User: The target is a bacterial transcriptional regulator of the XRE family.

Target sequence: MTVDYETSSGNVFADLGLDNADELFIRAQLGIQVFKIIRERNLTQKDAAELLGIKQPEVSAIMCGKFDRFSQERLIGFLNRLEQKVVIQVSPHLEGEPYQHVAIS

Starting minibinder sequence: SKNKLKLLNKIEKVDTKELEEVFKQIDDDVESVKKVGYGLEIEFKDGSKVLVDFGPEIFYKPKDLSKENKKSLGVFVLLFLQEVILNQ

Here is the predicted structure of the unmutated complex.
Amino acid sequence: MTVDYETSSGNVFADLGLDNADELFIRAQLGIQVFKIIRERNLTQKDAAELLGIKQPEVSAIMCGKFDRFSQERLIGFLNRLEQKVVIQVSPHLEGEPYQHVAIS
Amino acid sequence: SKNKLKLLNKIEKVDTKELEEVFKQIDDDVESVKKVGYGLEIEFKDGSKVLVDFGPEIFYKPKDLSKENKKSLGVFVLLFLQEVILNQ
């Protein structure tokens, strides 16, 4: 069996053939920012839970990369509680790019 | 090319033991993570191996990879791109 080279669509979840790939993509991008900030600040799961206004099992889910369990709205709210500004920019879609992505500055 | 050399240099700086620890935290089905060329080889506990190439193309071995492992792989790729390739 041979595996051909596959050019990325820009959305790794779509490239892997997963259903709901656009939703998985945006939630993962937002969730990774929450994960990274918790790690960078060395927050305990208890402190993260207090800061995010959620229970520790939900923090554990974030730390295990289970971002599809959280709506985009919830993930944006978590970022706001972590003192992050979220800017949404809308522009014409260009061929060969995902419809949604998080720009990291 | 210059872009591939930069990518290889960034990958060579990655501590695979630390990366493996993070990936295992996200998905405990991960057995090992190894650097391979311009990318990573991720082995799962069932013996499945996935080669991810961070050059101009991404290689996948989706046969027998579970839906949950595919989701984890997607997170691994995005995390690695942000932490190692893009945020350095």

Reply: Every structure and outcome here is a computed view of the interface, not a laboratory measurement.

User: Round 1 makes the binder substitutions Phe59Leu + Asn87Lys. Phe59 grazes target Tyr5, and Asn87 has no lasting contact. Keep or toss, binding-wise?

Reply: Either; predicted binding is unaffected, and the starting sequence remains the working design. Neither new residue engages the target, so there seems to be little lost or gained.

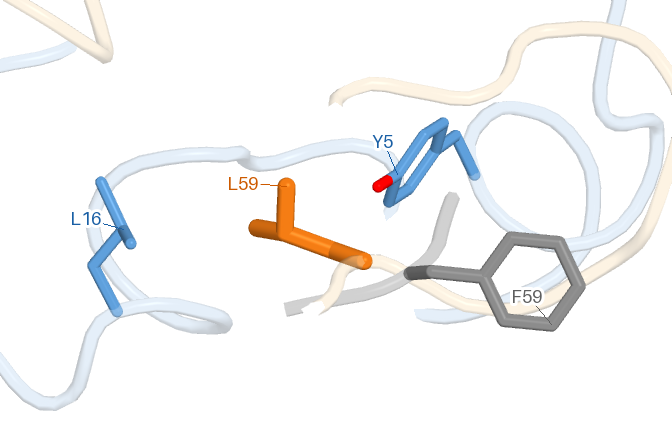
Phe59Leu near target Tyr5 and Leu16, with the old side chain gray, the new one orange and target residues blue. Dashes in these pictures mark polar contacts in a single prediction; the description keeps to bonds found in a majority of the models.

User: Round 2 is Ile26Trp + Gly74Tyr + Val77Tyr. Ile26 rests against target Cys64 and Val77 against target Val12, while Gly74 skims target Val12, Phe13 and Leu16. Does this make a better binder?

Reply: No, a far worse one is predicted. The variant cannot be placed reliably, so its contacts are unknown. Three large aromatic side chains may crowd the interface, but none can be singled out.

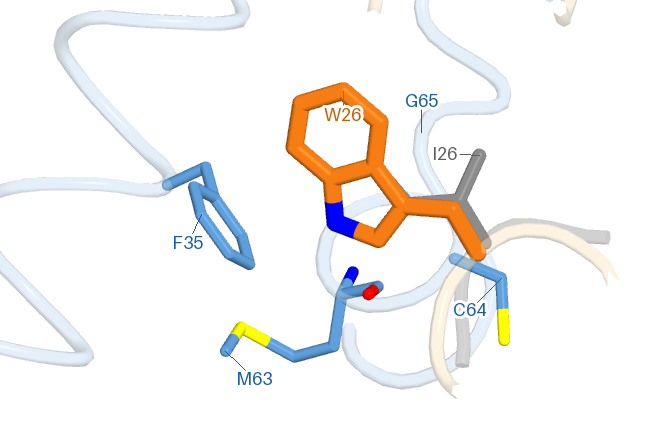
Ile26Trp with target Phe35, Met63, Cys64 and Gly65.

User: Round 3 is Tyr60Phe + Gly74Tyr. Tyr60 has no consistent target partner, and Gly74 lies close to target Val12, Phe13 and Leu16. Can this be regarded as beneficial for engagement?

Reply: No, it is predicted to be highly detrimental, again without a trustworthy bound arrangement. Both setbacks share Gly74Tyr, suggesting that the binder's third helix runs too close to the target here to accommodate a ring.

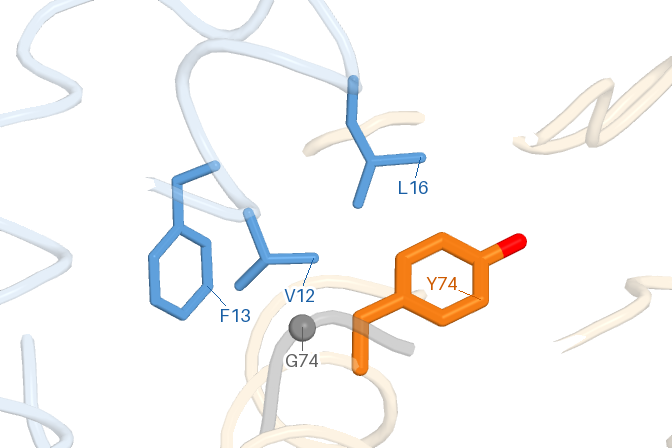
Gly74Tyr laid onto the earlier design's pose, beside target Val12, Phe13 and Leu16.

User: Round 4 is Ile58Leu + Leu78Phe + Asn87Val. Ile58 brushes target Glu6 and Ser8, Leu78 nestles among target Val12, Phe13, Phe25 and Ile32, and Asn87 is unengaged. Keep or toss?

Reply: Toss; predicted binding worsens. Phe78 keeps leucine's partners and adds target Ala28 and Gln29, Leu58 reaches target Tyr5, and Val87 stays free. The ring's extra neighbours may reflect crowding in a pocket that leucine already suits.

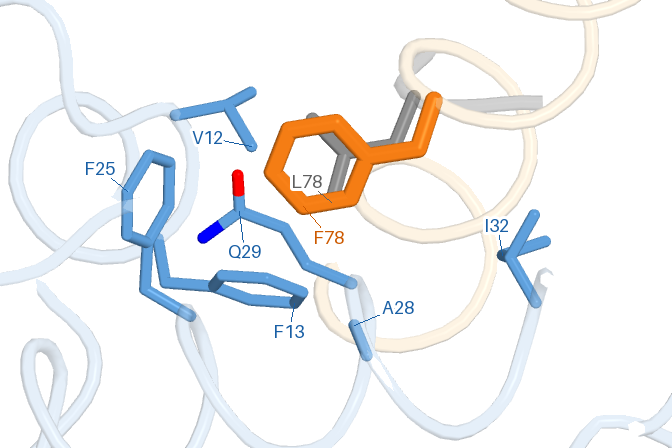
Leu78Phe among target Val12, Phe13, Phe25, Ala28, Gln29 and Ile32.

User: Round 5 is Gln25Lys + Tyr60Phe + Gln82Asn. Gln25 grazes target Phe35, Arg39, Met63 and Cys64, Tyr60 lacks a partner, and Gln82 hydrogen-bonds to target Gln33. Does this make a better binder?

Reply: Yes, in the prediction it does, and it becomes the working design. Phe60, on the fourth strand, lies against target Val12, Asp15 and Leu16. Asn82 retains the bond to target Gln33, touches target Ile32 and forms a backbone hydrogen bond with target Lys36. Lys25 only brushes target Cys64, while binder Ile26 trades that cysteine for a backbone hydrogen bond with target Lys66.

Removing tyrosine's hydroxyl probably suits the largely nonpolar patch, and the shorter amide may fit more snugly, though their effects are not separated.

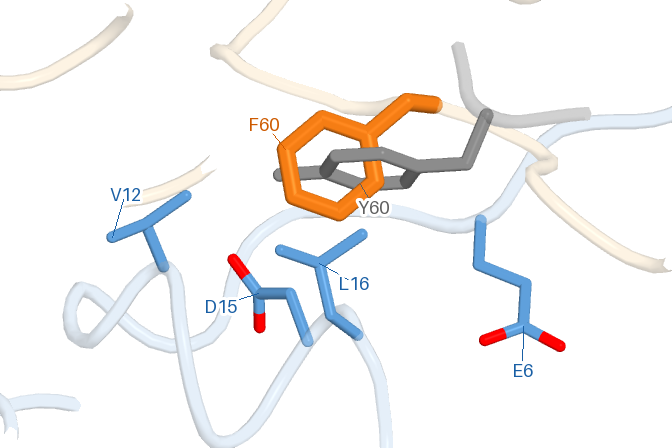
Tyr60Phe with target Glu6, Val12, Asp15 and Leu16.

User: Round 6 is Ile58Val + Gly74Ile + Leu79Tyr. Ile58 skims target Ser8 and Asp15, Gly74 skims target Val12, Phe13 and Leu16, and Leu79 leans on target Ile32 and Phe35. Is this beneficial for engagement?

Reply: No, it is expected to be very detrimental, and no dependable complex emerges. Every replacement of Gly74 so far accompanies this result, which points to a lack of room for bulk, although Tyr79 could also interfere.

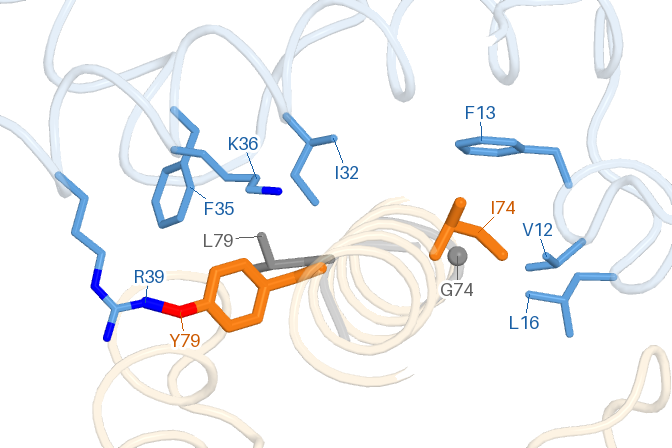
Leu79Tyr and Gly74Ile with target Val12, Phe13, Leu16, Ile32 and Phe35.

User: Round 7 is Leu78Met + Asn82Gln. Leu78 sits against target Val12, Phe13 and Phe25, and Asn82 engages target Ile32, Gln33 and Lys36. Keep or toss?

Reply: Toss; modelled binding weakens. Met78 adds target Ala28, Gln29 and Ile32, and Gln82 hydrogen-bonds to target Gln33 and Lys36. Binder Ile26 regains target Cys64, but binder Lys71, Val75 and Leu79 lose target Leu18, Phe13 and Ile32, respectively. The longer side chains may nudge the third helix out of its seat.

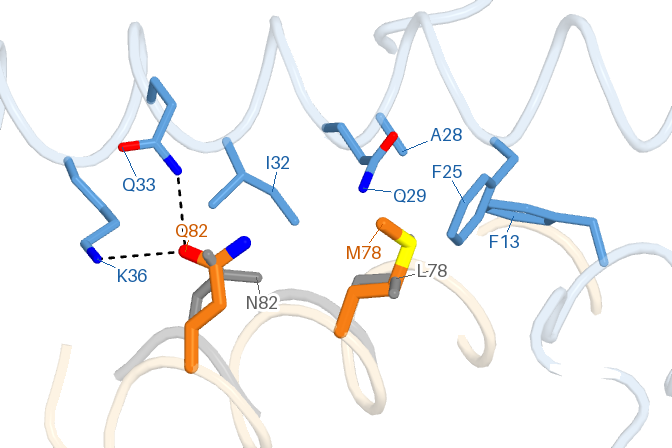
Leu78Met and Asn82Gln with target Phe13, Phe25, Ile32, Gln33 and Lys36.

User: Round 8 is Phe59Lys + Lys67Pro. Phe59 now rests on target Tyr5 and Glu6, and Lys67 on target Leu18. Does this make a better binder?

Reply: Yes, predicted binding improves, and both substitutions join the working design. Lys59 has no lasting contact and Pro67 only grazes target Leu18, so the contacts do not explain the gain. Proline might steady the beginning of the third helix.

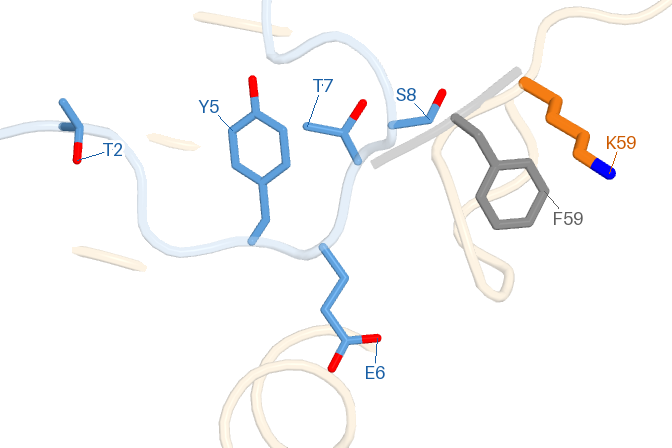
Phe59Lys near target Tyr5, Glu6, Thr7 and Ser8.

User: Round 9 is Lys71Ile + Val77Asn. Lys71 lies along target Leu18 and Leu24 and forms a salt bridge with target Asp68, while Val77 touches target Val12. Can this be considered beneficial?

Reply: No, it is computed to be strongly detrimental. Both new residues keep the nonpolar partners, but the salt bridge disappears, the binder shifts, and its Val75 loses target Phe13. The charge pair may help position the helix, and polar asparagine may be a poor match for target Val12.

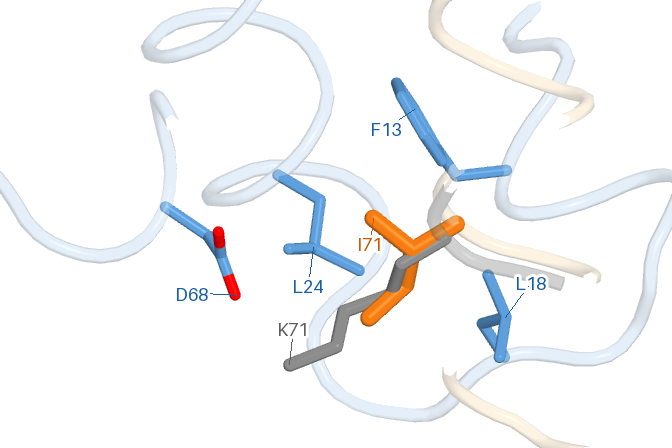
Lys71Ile with target Phe13, Leu18, Leu24 and Asp68.

User: Round 10 is Pro62Ile + Leu79Met. Pro62, on the fourth strand, has no regular partner, and Leu79 meets target Ile32 and Phe35. Keep or toss?

Reply: Keep; predicted binding improves, making this the working design. Met79 holds the same partners, and Ile62 lightly touches target Leu16. The contacts change little, but flexible methionine may fit this hydrophobic surface better, or isoleucine may suit the strand better than proline.

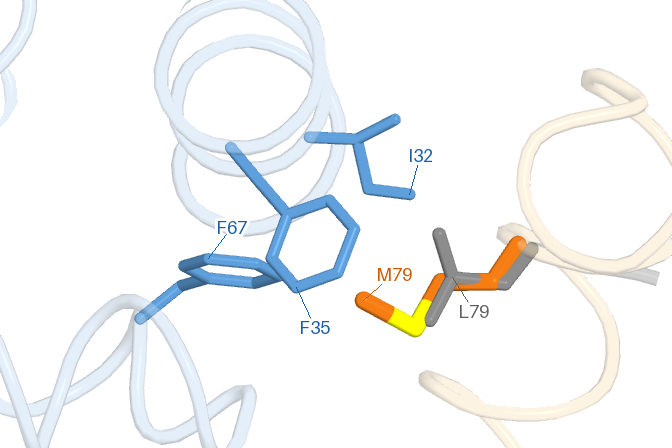
Leu79Met with target Ile32, Phe35 and Phe67.

User: Round 11 is Leu7Ile + Val22Phe + Val50Ala. None of the old residues consistently reaches the target in the working design. Does this make a better binder?

Reply: Yes, it is predicted to, and all three carry forward. Phe22 reaches from the second helix to target Phe35, while Ile7 and Ala50 stay off the interface. The meeting of two aromatic rings plausibly helps, though changes within the binder's fold could also contribute.

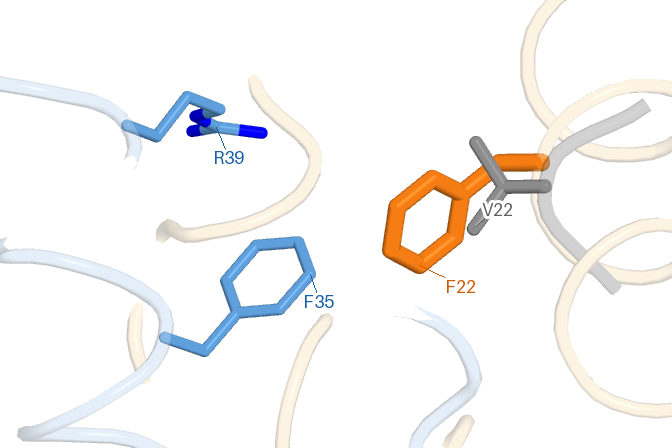
Val22Phe beside target Phe35 and Arg39.

User: Round 12 is Phe22Lys + Phe60Leu + Lys70Ile. Phe22 touches target Phe35, Phe60 covers target Val12, Asp15 and Leu16, and Lys70 rests on target Leu18. Is this beneficial for engagement?

Reply: No, it is predicted to be detrimental. Lys22 disengages and Leu60 retains only target Leu16, although Ile70 meets target Leu16 and Leu18. Binder Leu73 also loses target Leu16, and binder Met79 loses target Phe67. Thinner coverage of the hydrophobic surface is a likely cause.

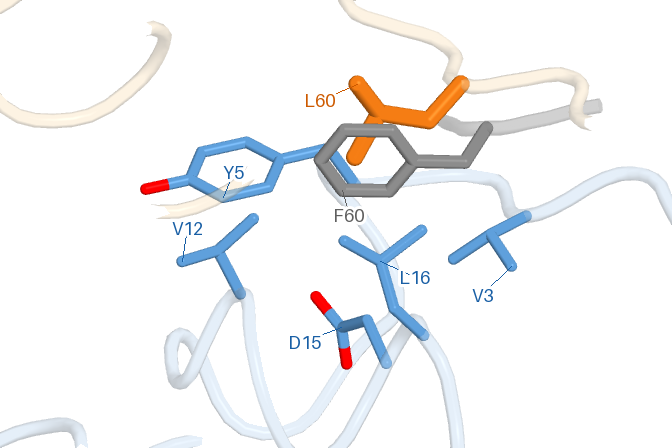
Phe60Leu with target Val12, Asp15 and Leu16.

User: Round 13 is Ala50Leu + Glu57Asp + Val75Phe. Ala50 is off the interface, Glu57 touches target Ser8, and Val75 fits against target Phe13, Gly65 and Phe67. Keep or toss?

Reply: Toss; predicted binding worsens greatly. Phe75 meets target Phe13, Ala28, Phe67 and Asp68, while Asp57 and Leu50 have no partner. Binder Val77 and Met79 even gain contacts, with target Val12 and Gly65 respectively. The ring may overfill its site, or Leu50 may strain the binder's fold.

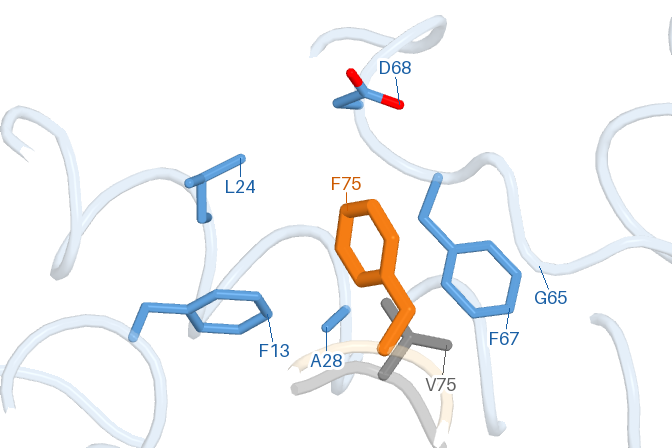
Val75Phe among target Phe13, Ala28, Gly65, Phe67 and Asp68.

User: Round 14 is Phe22Ile + Asp64Leu + Leu73Ala. Phe22 contacts target Phe35, Asp64 sits unengaged in a loop, and Leu73 leans on target Leu16. Does this make a better binder?

Reply: No, a much worse one is expected. None of the new residues holds the target. Binder Glu57, Ile58 and Phe60 gain contacts around target Thr7 and Ser8, but binder Ile26, Phe60 and Lys71 lose target Lys66, Leu16 and Leu18, respectively. Trimming Leu73 may remove support around target Leu16, though that effect is not isolated.

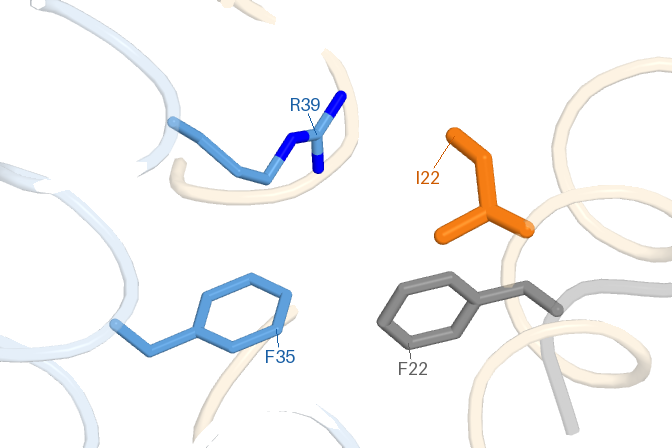
Phe22Ile beside target Phe35 and Arg39.

User: Round 15 is Val75Tyr + Val84Lys. Val75 meets target Phe13, Gly65 and Phe67, and Val84, in a loop, rests on target Phe35 and Lys36. Can this be regarded as beneficial?

Reply: No, it is modelled as detrimental. Tyr75 touches target Phe13, Ala28, Phe67 and Asp68, hydrogen-bonding to that aspartate's side chain and backbone. However, Lys84 disengages and binder Lys71 loses target Leu18. The new bonds apparently cannot offset a bulky ring, a positive charge near target Lys36, or both.

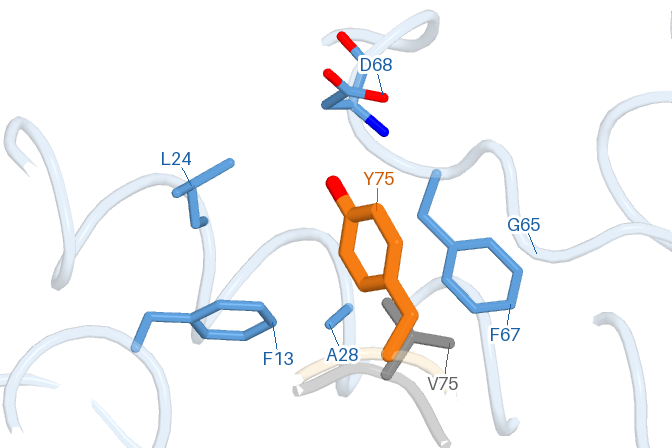
Val75Tyr among target Phe13, Ala28, Phe67 and Asp68.

User: Round 16 is Phe22Val + Val75Thr + Met79Leu. Phe22 touches target Phe35, Val75 meets target Phe13, Gly65 and Phe67, and Met79 spans target Ile32, Phe35 and Phe67. Keep or toss?

Reply: Either; predicted binding is about the same, so the working design stands. Val22 loses target Phe35, Thr75 loses target Phe13, and Leu79 loses target Phe67. Threonine's resemblance in shape to valine probably makes it tolerable, and neither Phe22 nor Met79 appears essential.

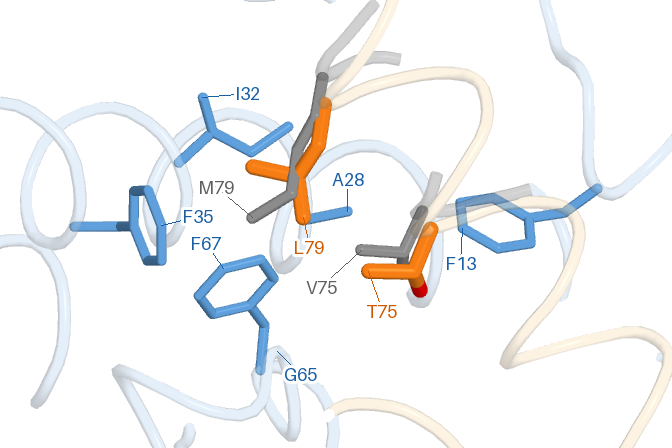
Val75Thr and Met79Leu with target Phe13, Ile32, Phe35, Gly65 and Phe67.

User: Round 17 is Ile62Met + Lys70Arg + Val84Ala. Ile62 now rests on target Leu16, Lys70 on target Leu18, and Val84 on target Phe35 and Lys36. Does this make a better binder?

Reply: No, it is predicted to be no different and is not adopted. All three keep their partners. Met62 adds target Val3, including a bond between backbones, Arg70 hydrogen-bonds to the backbone of target Leu16 and Gly17, and Ala84 gains a backbone hydrogen bond with target Arg39. Binder Lys71 and Leu73 lose target Leu18 and Leu16 respectively, perhaps cancelling those gains.

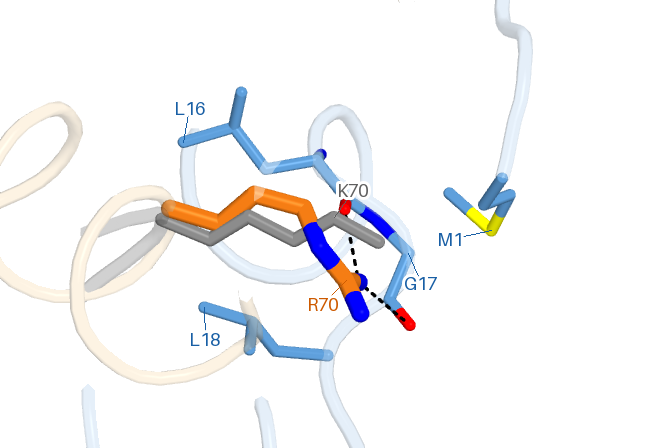
Lys70Arg with target Met1, Leu16, Gly17 and Leu18.

User: Round 18 is Ile62Ser + Asp64Ser + Lys71Arg. Ile62 touches target Leu16, Asp64 is free, and Lys71 engages target Leu18, Leu24 and Asp68. Is this beneficial for engagement?

Reply: No, it is inconsequential in the prediction, and the working design stays. Arg71 preserves lysine's contacts and salt bridge, suggesting that either long, positive side chain serves. Ser62 only skims target Leu16 and binder Leu73 loses it, possibly balanced by a new salt bridge from binder Lys63 to target Asp4.

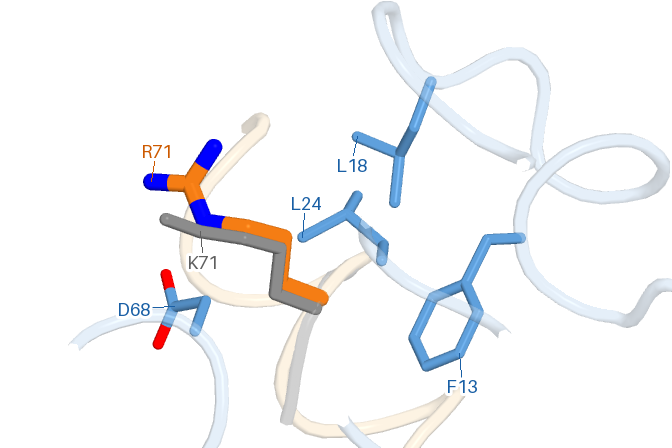
Lys71Arg with target Phe13, Leu18, Leu24 and Asp68.

User: Which design is best overall?

Reply: The working design from round 11, which has a confidently modelled interface and is predicted to bind far better than the start. It carries Leu7Ile + Val22Phe + Gln25Lys + Val50Ala + Phe59Lys + Tyr60Phe + Pro62Ile + Lys67Pro + Leu79Met + Gln82Asn.

Final sequence: SKNKLKILNKIEKVDTKELEEFFKKIDDDVESVKKVGYGLEIEFKDGSKALVDFGPEIKFKIKDLSPENKKSLGVFVLMFLNEVILNQ

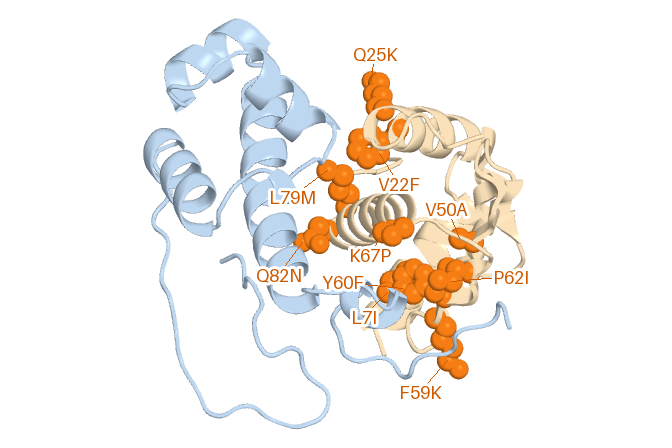
The whole final complex, with the target pale blue, the binder pale orange and side chains that differ from the start as orange spheres.

User: What does this target want from a binder?

Reply: The predictions favor a closely seated third helix with modestly sized hydrophobic side chains. That means leucine at binder position 78 against target Val12, Phe13 and Phe25, valine or similarly shaped threonine at 75 by target Gly65 and Phe67, and methionine or leucine at 79 on target Ile32 and Phe35. Binder Phe60 and Leu73 cover target Leu16, while binder Val84 and the more dispensable Phe22 flank target Phe35.

For polar anchors, they favor lysine or arginine at binder position 71, paired with target Asp68, and asparagine at 82, near target Ile32 and Lys36.

Because the substitutions come in groups, individual roles remain inferences. The predictions argue most consistently against bulk in place of binder Gly74, and also against rings at 75, larger side chains at 78, removing the charge at 71 and thinning the cover over target Leu16.